A shallow, greasy pocket with a charged rim poses two problems at once. A binder has to fit nonpolar side chains against an aromatic lining while also satisfying the charges and exposed backbone around the edge. The site on this peptidylprolyl isomerase is of that kind, and the binder was a nanobody.

The target sequence: MGVNVEVLSPGDGQTYPKTGQTVVVHYTGTLANGKKFDSSRDRGVPFKFKIGKGEVIKGWDQGVAQMCVGERARLTCPPEVAYGPRGHPGVIPPNATLIFDVELLKVE

The starting nanobody: QVQLQESGGGLVQAGGSLRLSCAVSGITFIITVAYWYRQAPGKQRELVAIITSDGRTKYADSAKGRFTISRDNTKNTVYLQMDNLKPEDTAVYYCNALIQLREYWGQGTQVTVSS

Modelled complex:
């Protein structure tokens, strides 16, 4: 089904983002071999994007929409909802599954 | 809105030099990784050079020793210094960047190397 969403810590169970809203998250992204490729936590600044608008990979538009505020989840994004057969040379290999530890902080 | 704009292309004699720039606007975060690609007419687009956020670089064999990719994070700009240009370097050069989780492409700048 594309992205897999595994709850790591529950949220409020009520506040789910809707298409076009700005969501505020912290995340850590790793390759399947465990190598970190990006993290907002390392920068100390939460990441914001408009959900459902293609501002991020498809796995995030689909996966974060299933999270409620306060929730922390592991999103497993196979290449079809990530960067596909091309990847990003030097950072993301071809056909890579990406694993994100995402915490939904708020919806604005 | 995030935009990548290449500049610095043009006509140059073989053996000459050009410096391409890729200005990234509409962001407040650093570029995770940036690339220069090129595409000659009738050929596949090919990777020329890579630069990561920590400054590591890699080059295609055709570019090694002649081209240098660099970045200026205060200006959100990526550069390609091209030296000892050859007619075979004639192509449209494209800037490509991964910024956080999203990929962006520029429109391209023409480089023409005359013999």
């Amino acid at each position: 089904m594309g992205v897999n969403v595994e709850v790591l810590s529950p949220g409020d169970g009520q506040t789910y983002p809707k298409t076009g809203q700005t969501v505020v998250v912290h995340y850590t992204g790793t390759l399947a071999n465990g190598k970190k490729f990006d993290s907002s936590r390392d920068r100390g600044v939460p990441f914001k994007f408009k959900i459902g608008k293609g501002e991020v990979i498809k796995g995030w538009d689909q996966g974060v929409a299933q999270m409620c505020v306060g929730e922390r989840a592991r999103l497993t994004c196979p290449p079809e909802v990530a960067y596909g057969p091309r990847g990003h040379p030097g950072v993301i290999p071809p056909n890579a599954t990406l694993i994100f530890d995402v915490e939904l902080l708020k919806v604005e | 809105q995030v935009q990548l704009q290449e500049s610095g292309g043009g006509l140059v004699q073989a053996g000459g030099s050009l410096r391409l720039s890729c200005a990234v606007s509409g962001i407040t975060f650093i570029i995770t990784v940036a690339y220069w690609y090129r595409q000659a007419p009738g050929k596949q687009r090919e990777l020329v050079a890579i630069i990561t956020s920590d400054g590591r670089t890699k080059y295609a064999d055709s570019a090694k020793g002649r081209f240098t990719i660099s970045r200026d994070n205060t200006k959100n700009t990526v550069y390609l210094q091209m030296d000892n240009l050859k007619p075979e370097d004639t192509a449209v050069y494209y800037c490509n960047a991964l910024i956080q989780l999203r990929e962006y492409w520029g429109q391209g700048t023409q480089v023409t190397v005359s013999s």

Every structure and binding outcome here is a prediction, with no affinity measurement behind it. Residues are numbered sequentially along each chain, not by an antibody scheme. A script chose the mutations, applying each set to the running best, which was initially the starting design.

Round 1 tried Y35R+I50R, and predicted affinity decreased. The binder's Y35, in CDR1, had hydrogen-bonded to target H88 and the backbone of P89, while I50 in CDR2 rested against that proline. The mutant could not be placed reliably, but two long cationic side chains are plausibly a poor match for this compact loop.

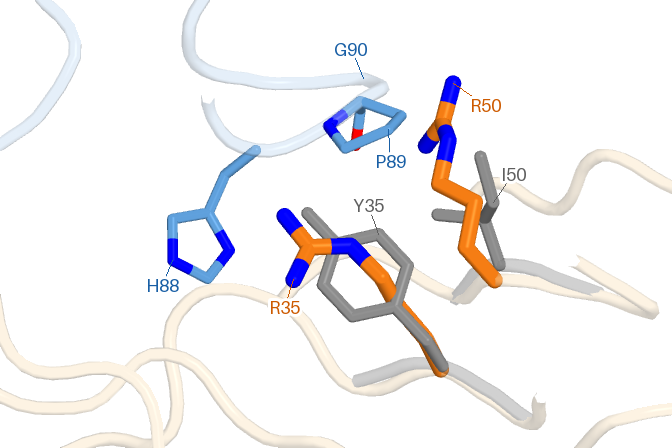
Y35R+I50R overlaid on the earlier pose near target H88, P89 and G90, with old side chains gray, new ones orange and target residues blue. The close-ups each come from a single predicted structure, whose polar contacts are dashed; the text follows the consensus of the predictions, so the two can differ.

In round 2, F29Y+Y35R+I50V+L98I gave a predicted loss. The binder's F29 had touched target V45, and L98 in CDR3 had lain against target Y83 and H88. Arginine at 35 was again a suspect, though with several mutations and no trustworthy pose, it could not be singled out.

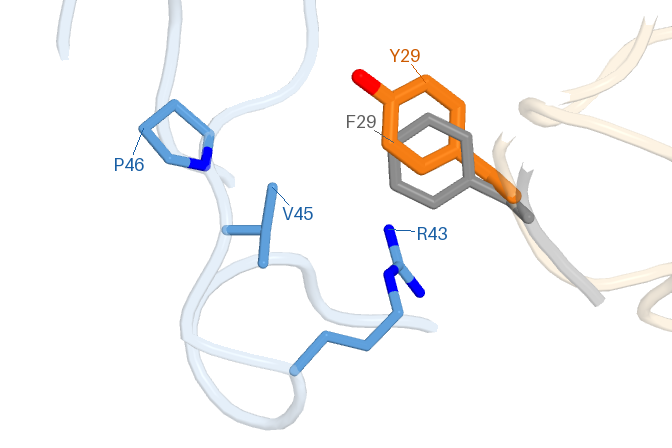
F29Y overlaid on the earlier pose, near target R43, V45 and P46.

Round 3's Y35F+I50V+L98S was less likely to bind, by the model. It removed the tyrosine's hydrogen-bonding hydroxyl and shrank two nonpolar side chains facing target Y83, H88 and P89. Thinner packing on that loop is a reasonable guess, although the new geometry was uncertain.

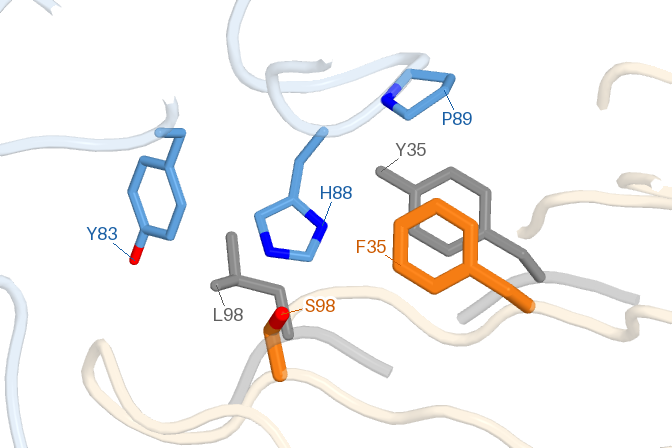
Y35F+L98S beside target Y83, H88 and P89.

Y35V+Q100A, in round 4, was predicted to be tolerated, though it was not kept. Valine cannot make the tyrosine's hydrogen bonds, and alanine offers less surface where the binder's Q100 had met target F47. No clear pose emerged, and the old contacts do not explain why so little changed.

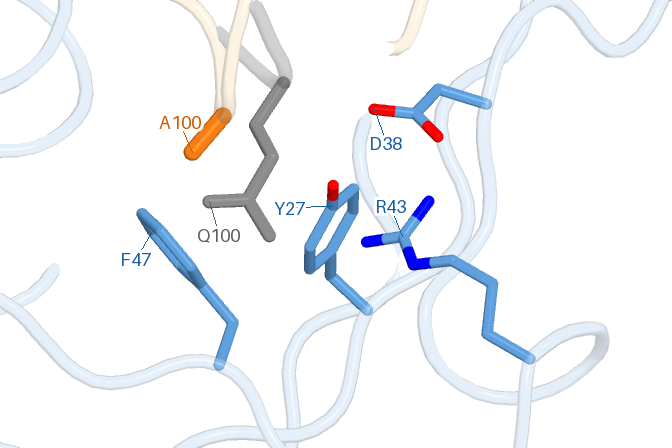
Q100A with target Y27, D38, R43 and F47.

With F29R+D54S+Q100L+E103S in round 5, the modelled interaction got weaker. The binder's D54 had no regular partner, but E103 in CDR3 had formed a salt bridge with target R86, which serine cannot reproduce. That may have contributed, though the mutant settled into no dependable pose.

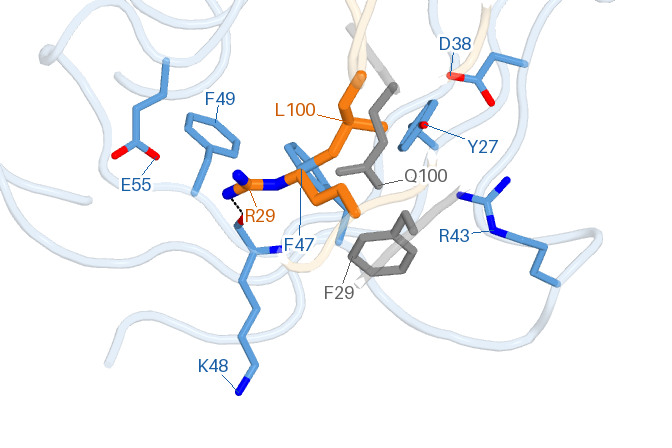
F29R+Q100L with target residues including Y27, F47, K48 and E55.

Round 6 introduced V33L+L98K+R102N+E103I, which was predicted to be damaging. The binder's V33 had touched target V91, and R102 had hydrogen-bonded to the backbone of target G54. The new arrangement was unresolved, but CDR3 had lost both charged rim contacts and gained a charge at a nonpolar position, any of which could be costly.

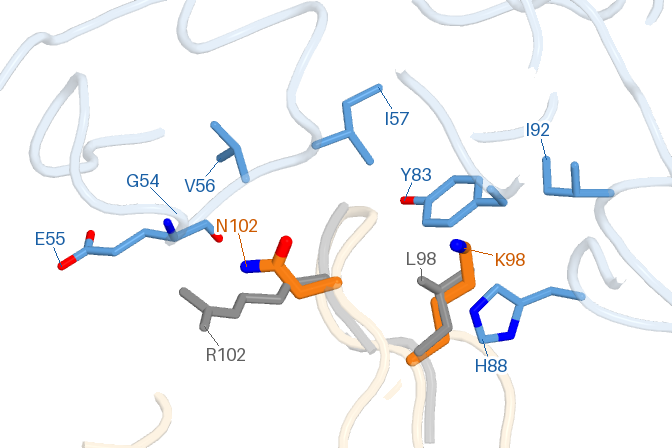
R102N+L98K overlaid on the earlier pose, near target G54, E55, Y83 and H88.

Round 7, F29L+I50K+R102S, lowered predicted affinity. Serine lacks the reach and charge that arginine had brought to target G54 and E55, and lysine replaced a nonpolar partner of target P89. Without a credible pose, these remained only possible causes.

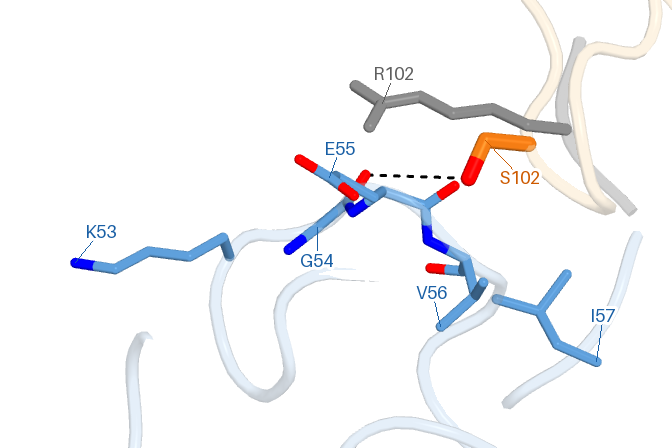
R102S beside the target stretch from K53 to I57.

In round 8, F29R+Q100L produced a predicted loss. These positions had touched target V45 and F47, and their new contacts could not be determined. The pair was unfavorable even with the binder's E103 intact, so the outcome of round 5 cannot simply be blamed on the salt bridge.

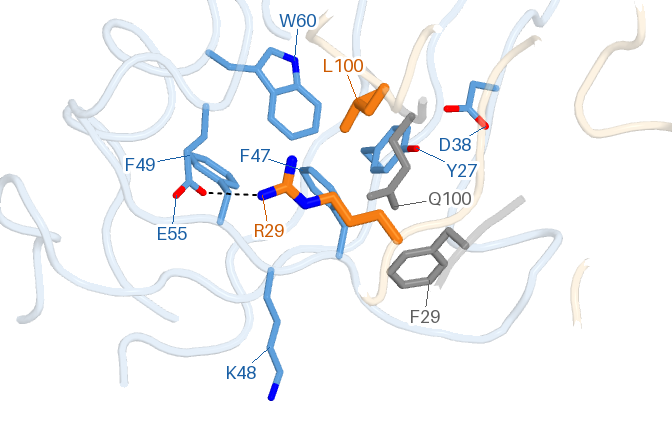
Q100L+F29R with target residues including Y27, F47, E55 and W60.

Round 9 tried I30Y, and predicted affinity increased. Isoleucine at this CDR1 position had made no lasting contact, whereas tyrosine lay against target R43. An aromatic ring offers a broad face to arginine's flat, charged end, which probably explains the benefit. This design became the running best.

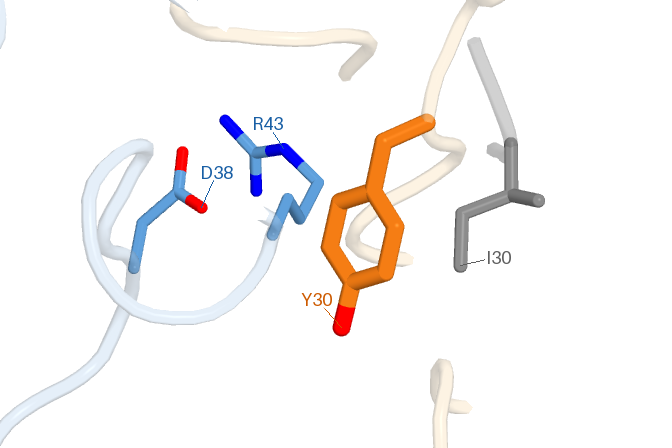
I30Y beside target D38 and R43.

T28K+Q100S, in round 10, left predicted affinity about the same and was not carried forward. Binder position 28 had no consistent partner before or after, and serine at 100 still touched target F47, so that contact apparently did not require a long side chain.

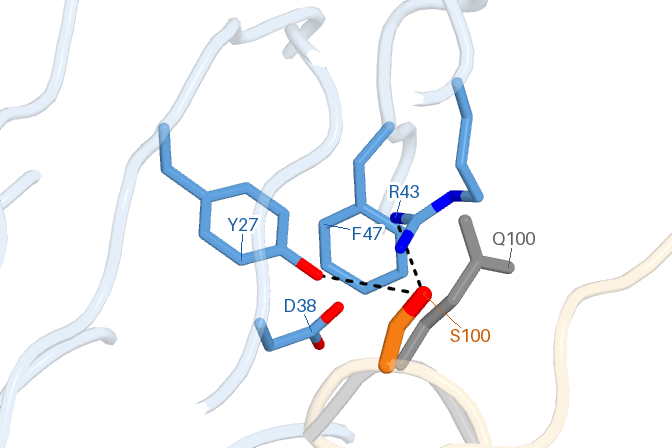
Q100S with target Y27, D38, R43 and F47.

Round 11's Y30L+Y35Q weakened the modelled interaction. Both binder rings were removed, one from target R43 and the other from H88 and P89. The mutant's placement was uncertain, but returning position 30 to an aliphatic residue plausibly undid the gain of round 9.

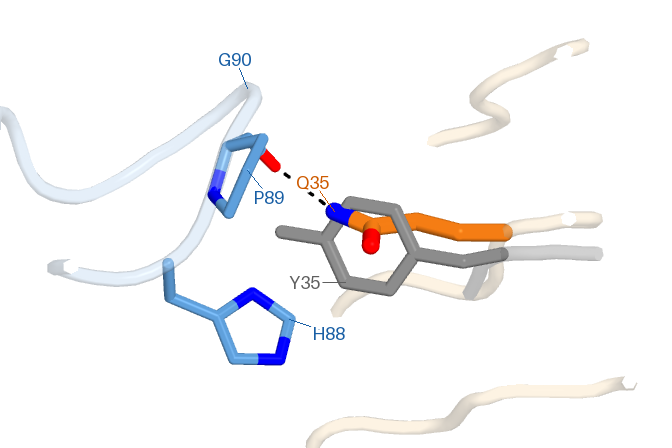
Y35Q beside target H88, P89 and G90.

Round 12 combined T32R+V33Y+Y35H+L101V, for a predicted loss. The binder's L101 had reached into the pocket against target Y27, W60 and F100, and valine is shorter. Meanwhile, positions 32 and 33 became much bulkier beside target V91. An underfilled pocket or a crowded rim could be responsible, with no reliable structure to decide between them.

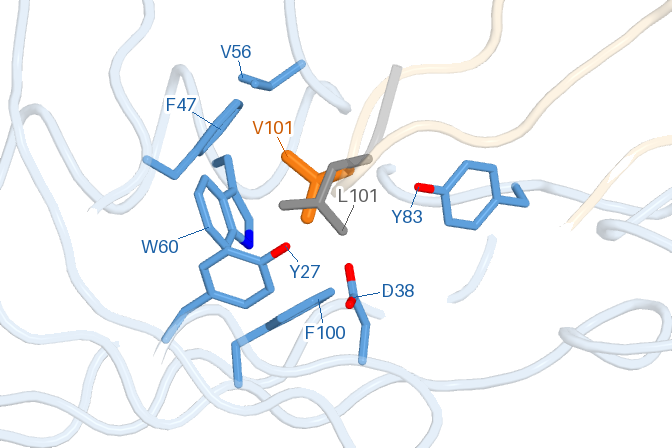
L101V among target Y27, F47, V56, W60, Y83 and F100.

In round 13, L101I was predicted to be tolerated. Isoleucine kept leucine's contacts, including the backbone hydrogen bond to target Y83, and also touched F47, V56 and I57. Touching more of the pocket brought no clear predicted benefit, and the running best kept leucine.

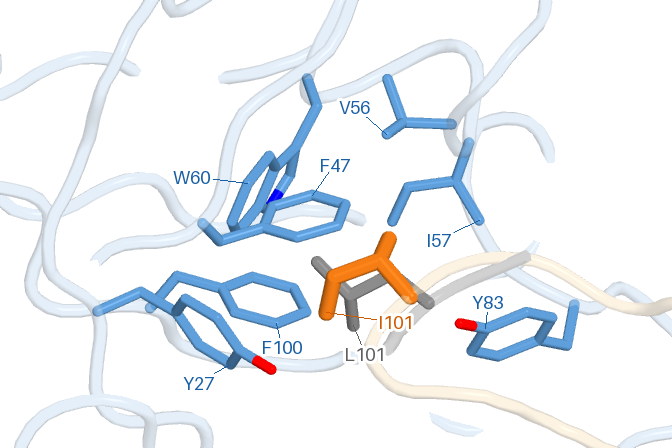
L101I among target Y27, F47, V56, I57, W60, Y83 and F100.

Round 14's V33P made the nanobody less likely to bind, by the model. Valine had supplied a nonpolar contact with target V91. Proline restricts the backbone and removes an amide hydrogen, so it may have distorted CDR1, although the pose was too uncertain to show this.

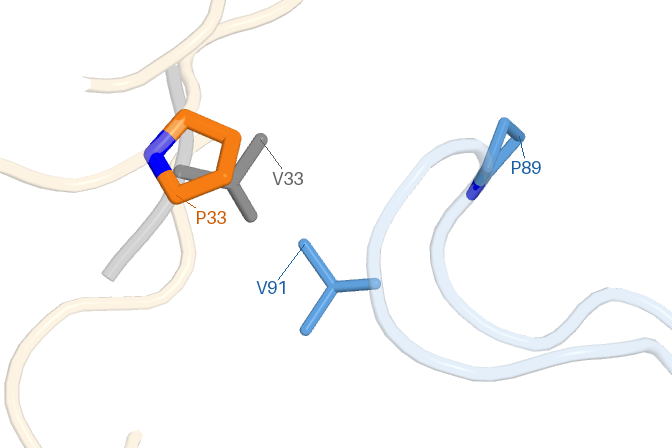
V33P beside target P89 and V91.

T32L+L101I+R102Y, in round 15, was predicted to be advantageous and became the running best. The binder's T32 had only grazed the surface, while leucine settled against target D38 and V91. Tyrosine at 102 kept the contact with target E55 and added V56, I101 occupied the pocket, and neighboring Q100 gained a hydrogen bond to target Y27. Since L101I alone had changed little, the gain probably involved the other mutations or the combination.

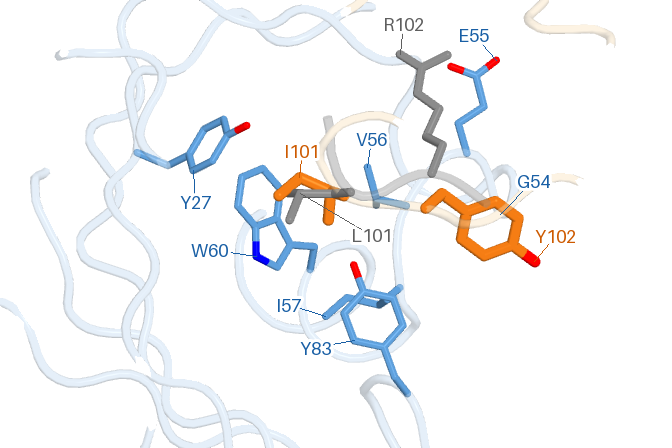
L101I+R102Y with target Y27, E55, V56, I57, W60 and Y83.

Round 16 tried T28K+E103D, and the modelled interaction got stronger, so both were kept. Aspartate preserved the salt bridge to target R86 and added a hydrogen bond to H88, as did the binder's Y35. The shorter acid may fit this spot more neatly. K28 made no persistent contact, but its contribution was not tested separately.

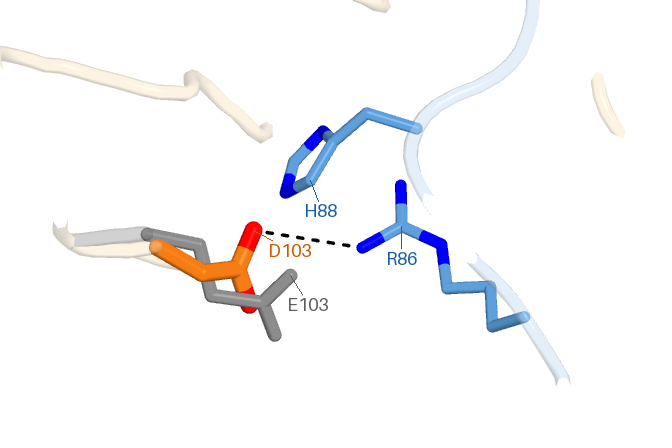
E103D beside target R86 and H88.

In round 17, V33A+T52L+D54S+K58E brought a predicted gain and was carried forward. Leucine at 52 in CDR2 reached target G90, where threonine had found no partner, while alanine at 33 only brushed target V91. Binder positions 54 and 58 remained unengaged. Elsewhere, the binder's L47, L98 and Y102 picked up target P89, V91 and I57, respectively, and Y35 lost its hydrogen bond to H88. This suggests a small resettling toward broader nonpolar packing, for which no single mutation can take credit.

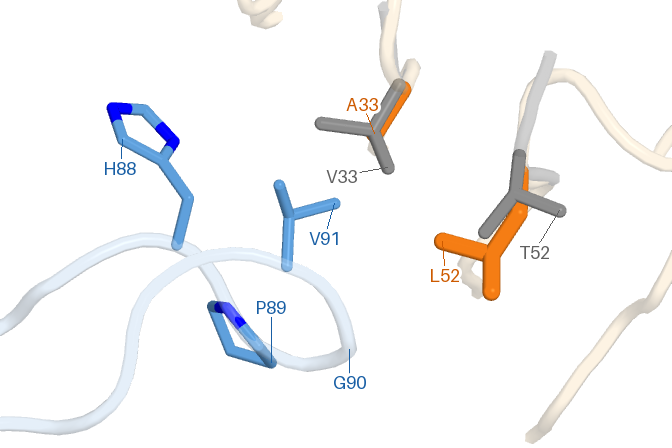
V33A+T52L beside target H88, P89, G90 and V91.

Round 18's F29G+Y102R increased predicted affinity and became the running best. By now the binder's F29 had no stable contact, and glycine made none either. Arginine at 102 stayed against target E55 and V56, gave up I57, and restored the hydrogen bond to the backbone of G54. A positive charge should suit the neighborhood of E55, though added flexibility in CDR1 could also have helped.

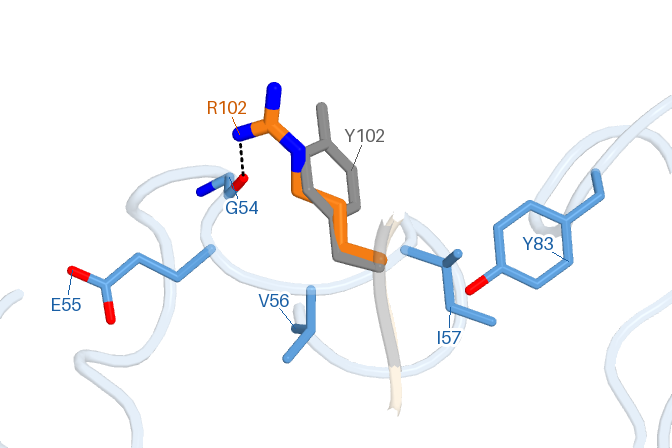
Y102R with target G54, E55, V56, I57 and Y83.

Round 19 tried A33L+Y35Q+L98F+I101V, and predicted affinity decreased sharply. The binder's I101 had been nestled in the aromatic pocket, while Y35 and L98 had held the target loop around H88. The mutations shortened the pocket residue, removed the tyrosine ring and added bulk at 33 and 98. Poor fit in both regions is plausible, but no convincing pose was available to confirm it.

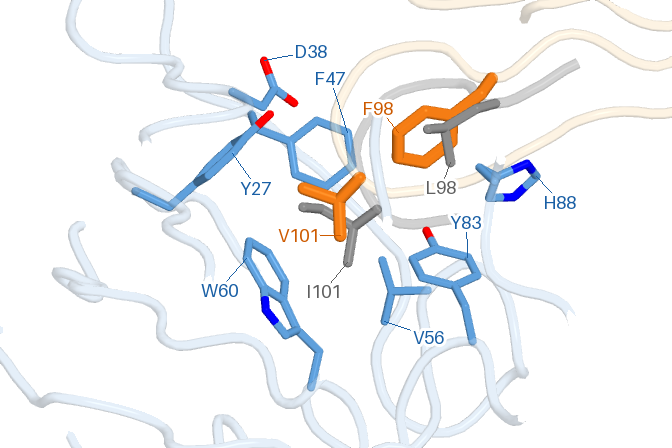
I101V+L98F with target Y27, F47, V56, W60, Y83 and H88.

The overall best was the design from round 18, which was far more likely to bind than the start, by the model. It carried T28K+F29G+I30Y+T32L+V33A+T52L+D54S+K58E+L101I+E103D, and its interface was predicted with confidence.

Its sequence: QVQLQESGGGLVQAGGSLRLSCAVSGIKGYILAAYWYRQAPGKQRELVAIILSSGRTEYADSAKGRFTISRDNTKNTVYLQMDNLKPEDTAVYYCNALIQIRDYWGQGTQVTVSS

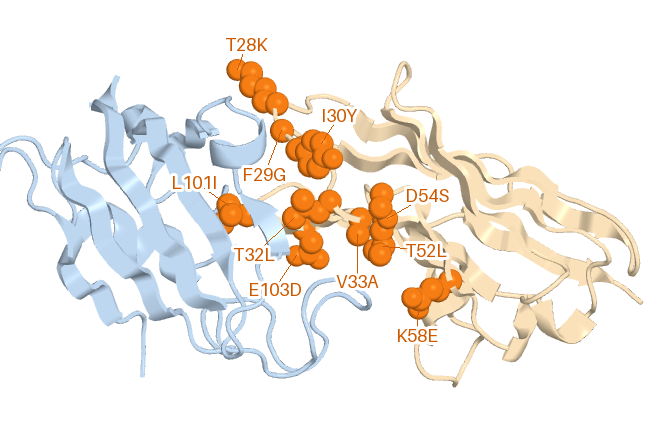
The whole final complex, with the target pale blue, the binder pale orange and side chains that differ from the start as orange spheres.

For this target, the predictions favored a CDR3 that put leucine or isoleucine at 101 into the pocket lined by target Y27, W60 and F100, with polar partners on either side. In the best design, Q100 hydrogen-bonded to target Y27, R102 reached target G54 and E55, and the short acid D103 paired with target R86. The binder's Y37, N96 and W105 also surrounded that arginine, though they were never varied.

Around the rim, the predictions favored an aromatic ring at binder position 30 against target R43, the only gain traced to a single mutation. They also favored designs with leucines at 32, 52 and 98, a small residue at 33, and Y35 and I50 against target P89. The changes to avoid were proline at 33 and, on the weaker evidence of combined mutations, positive charges at 35, 50 or 98, valine at 101, and loss of the acid at 103.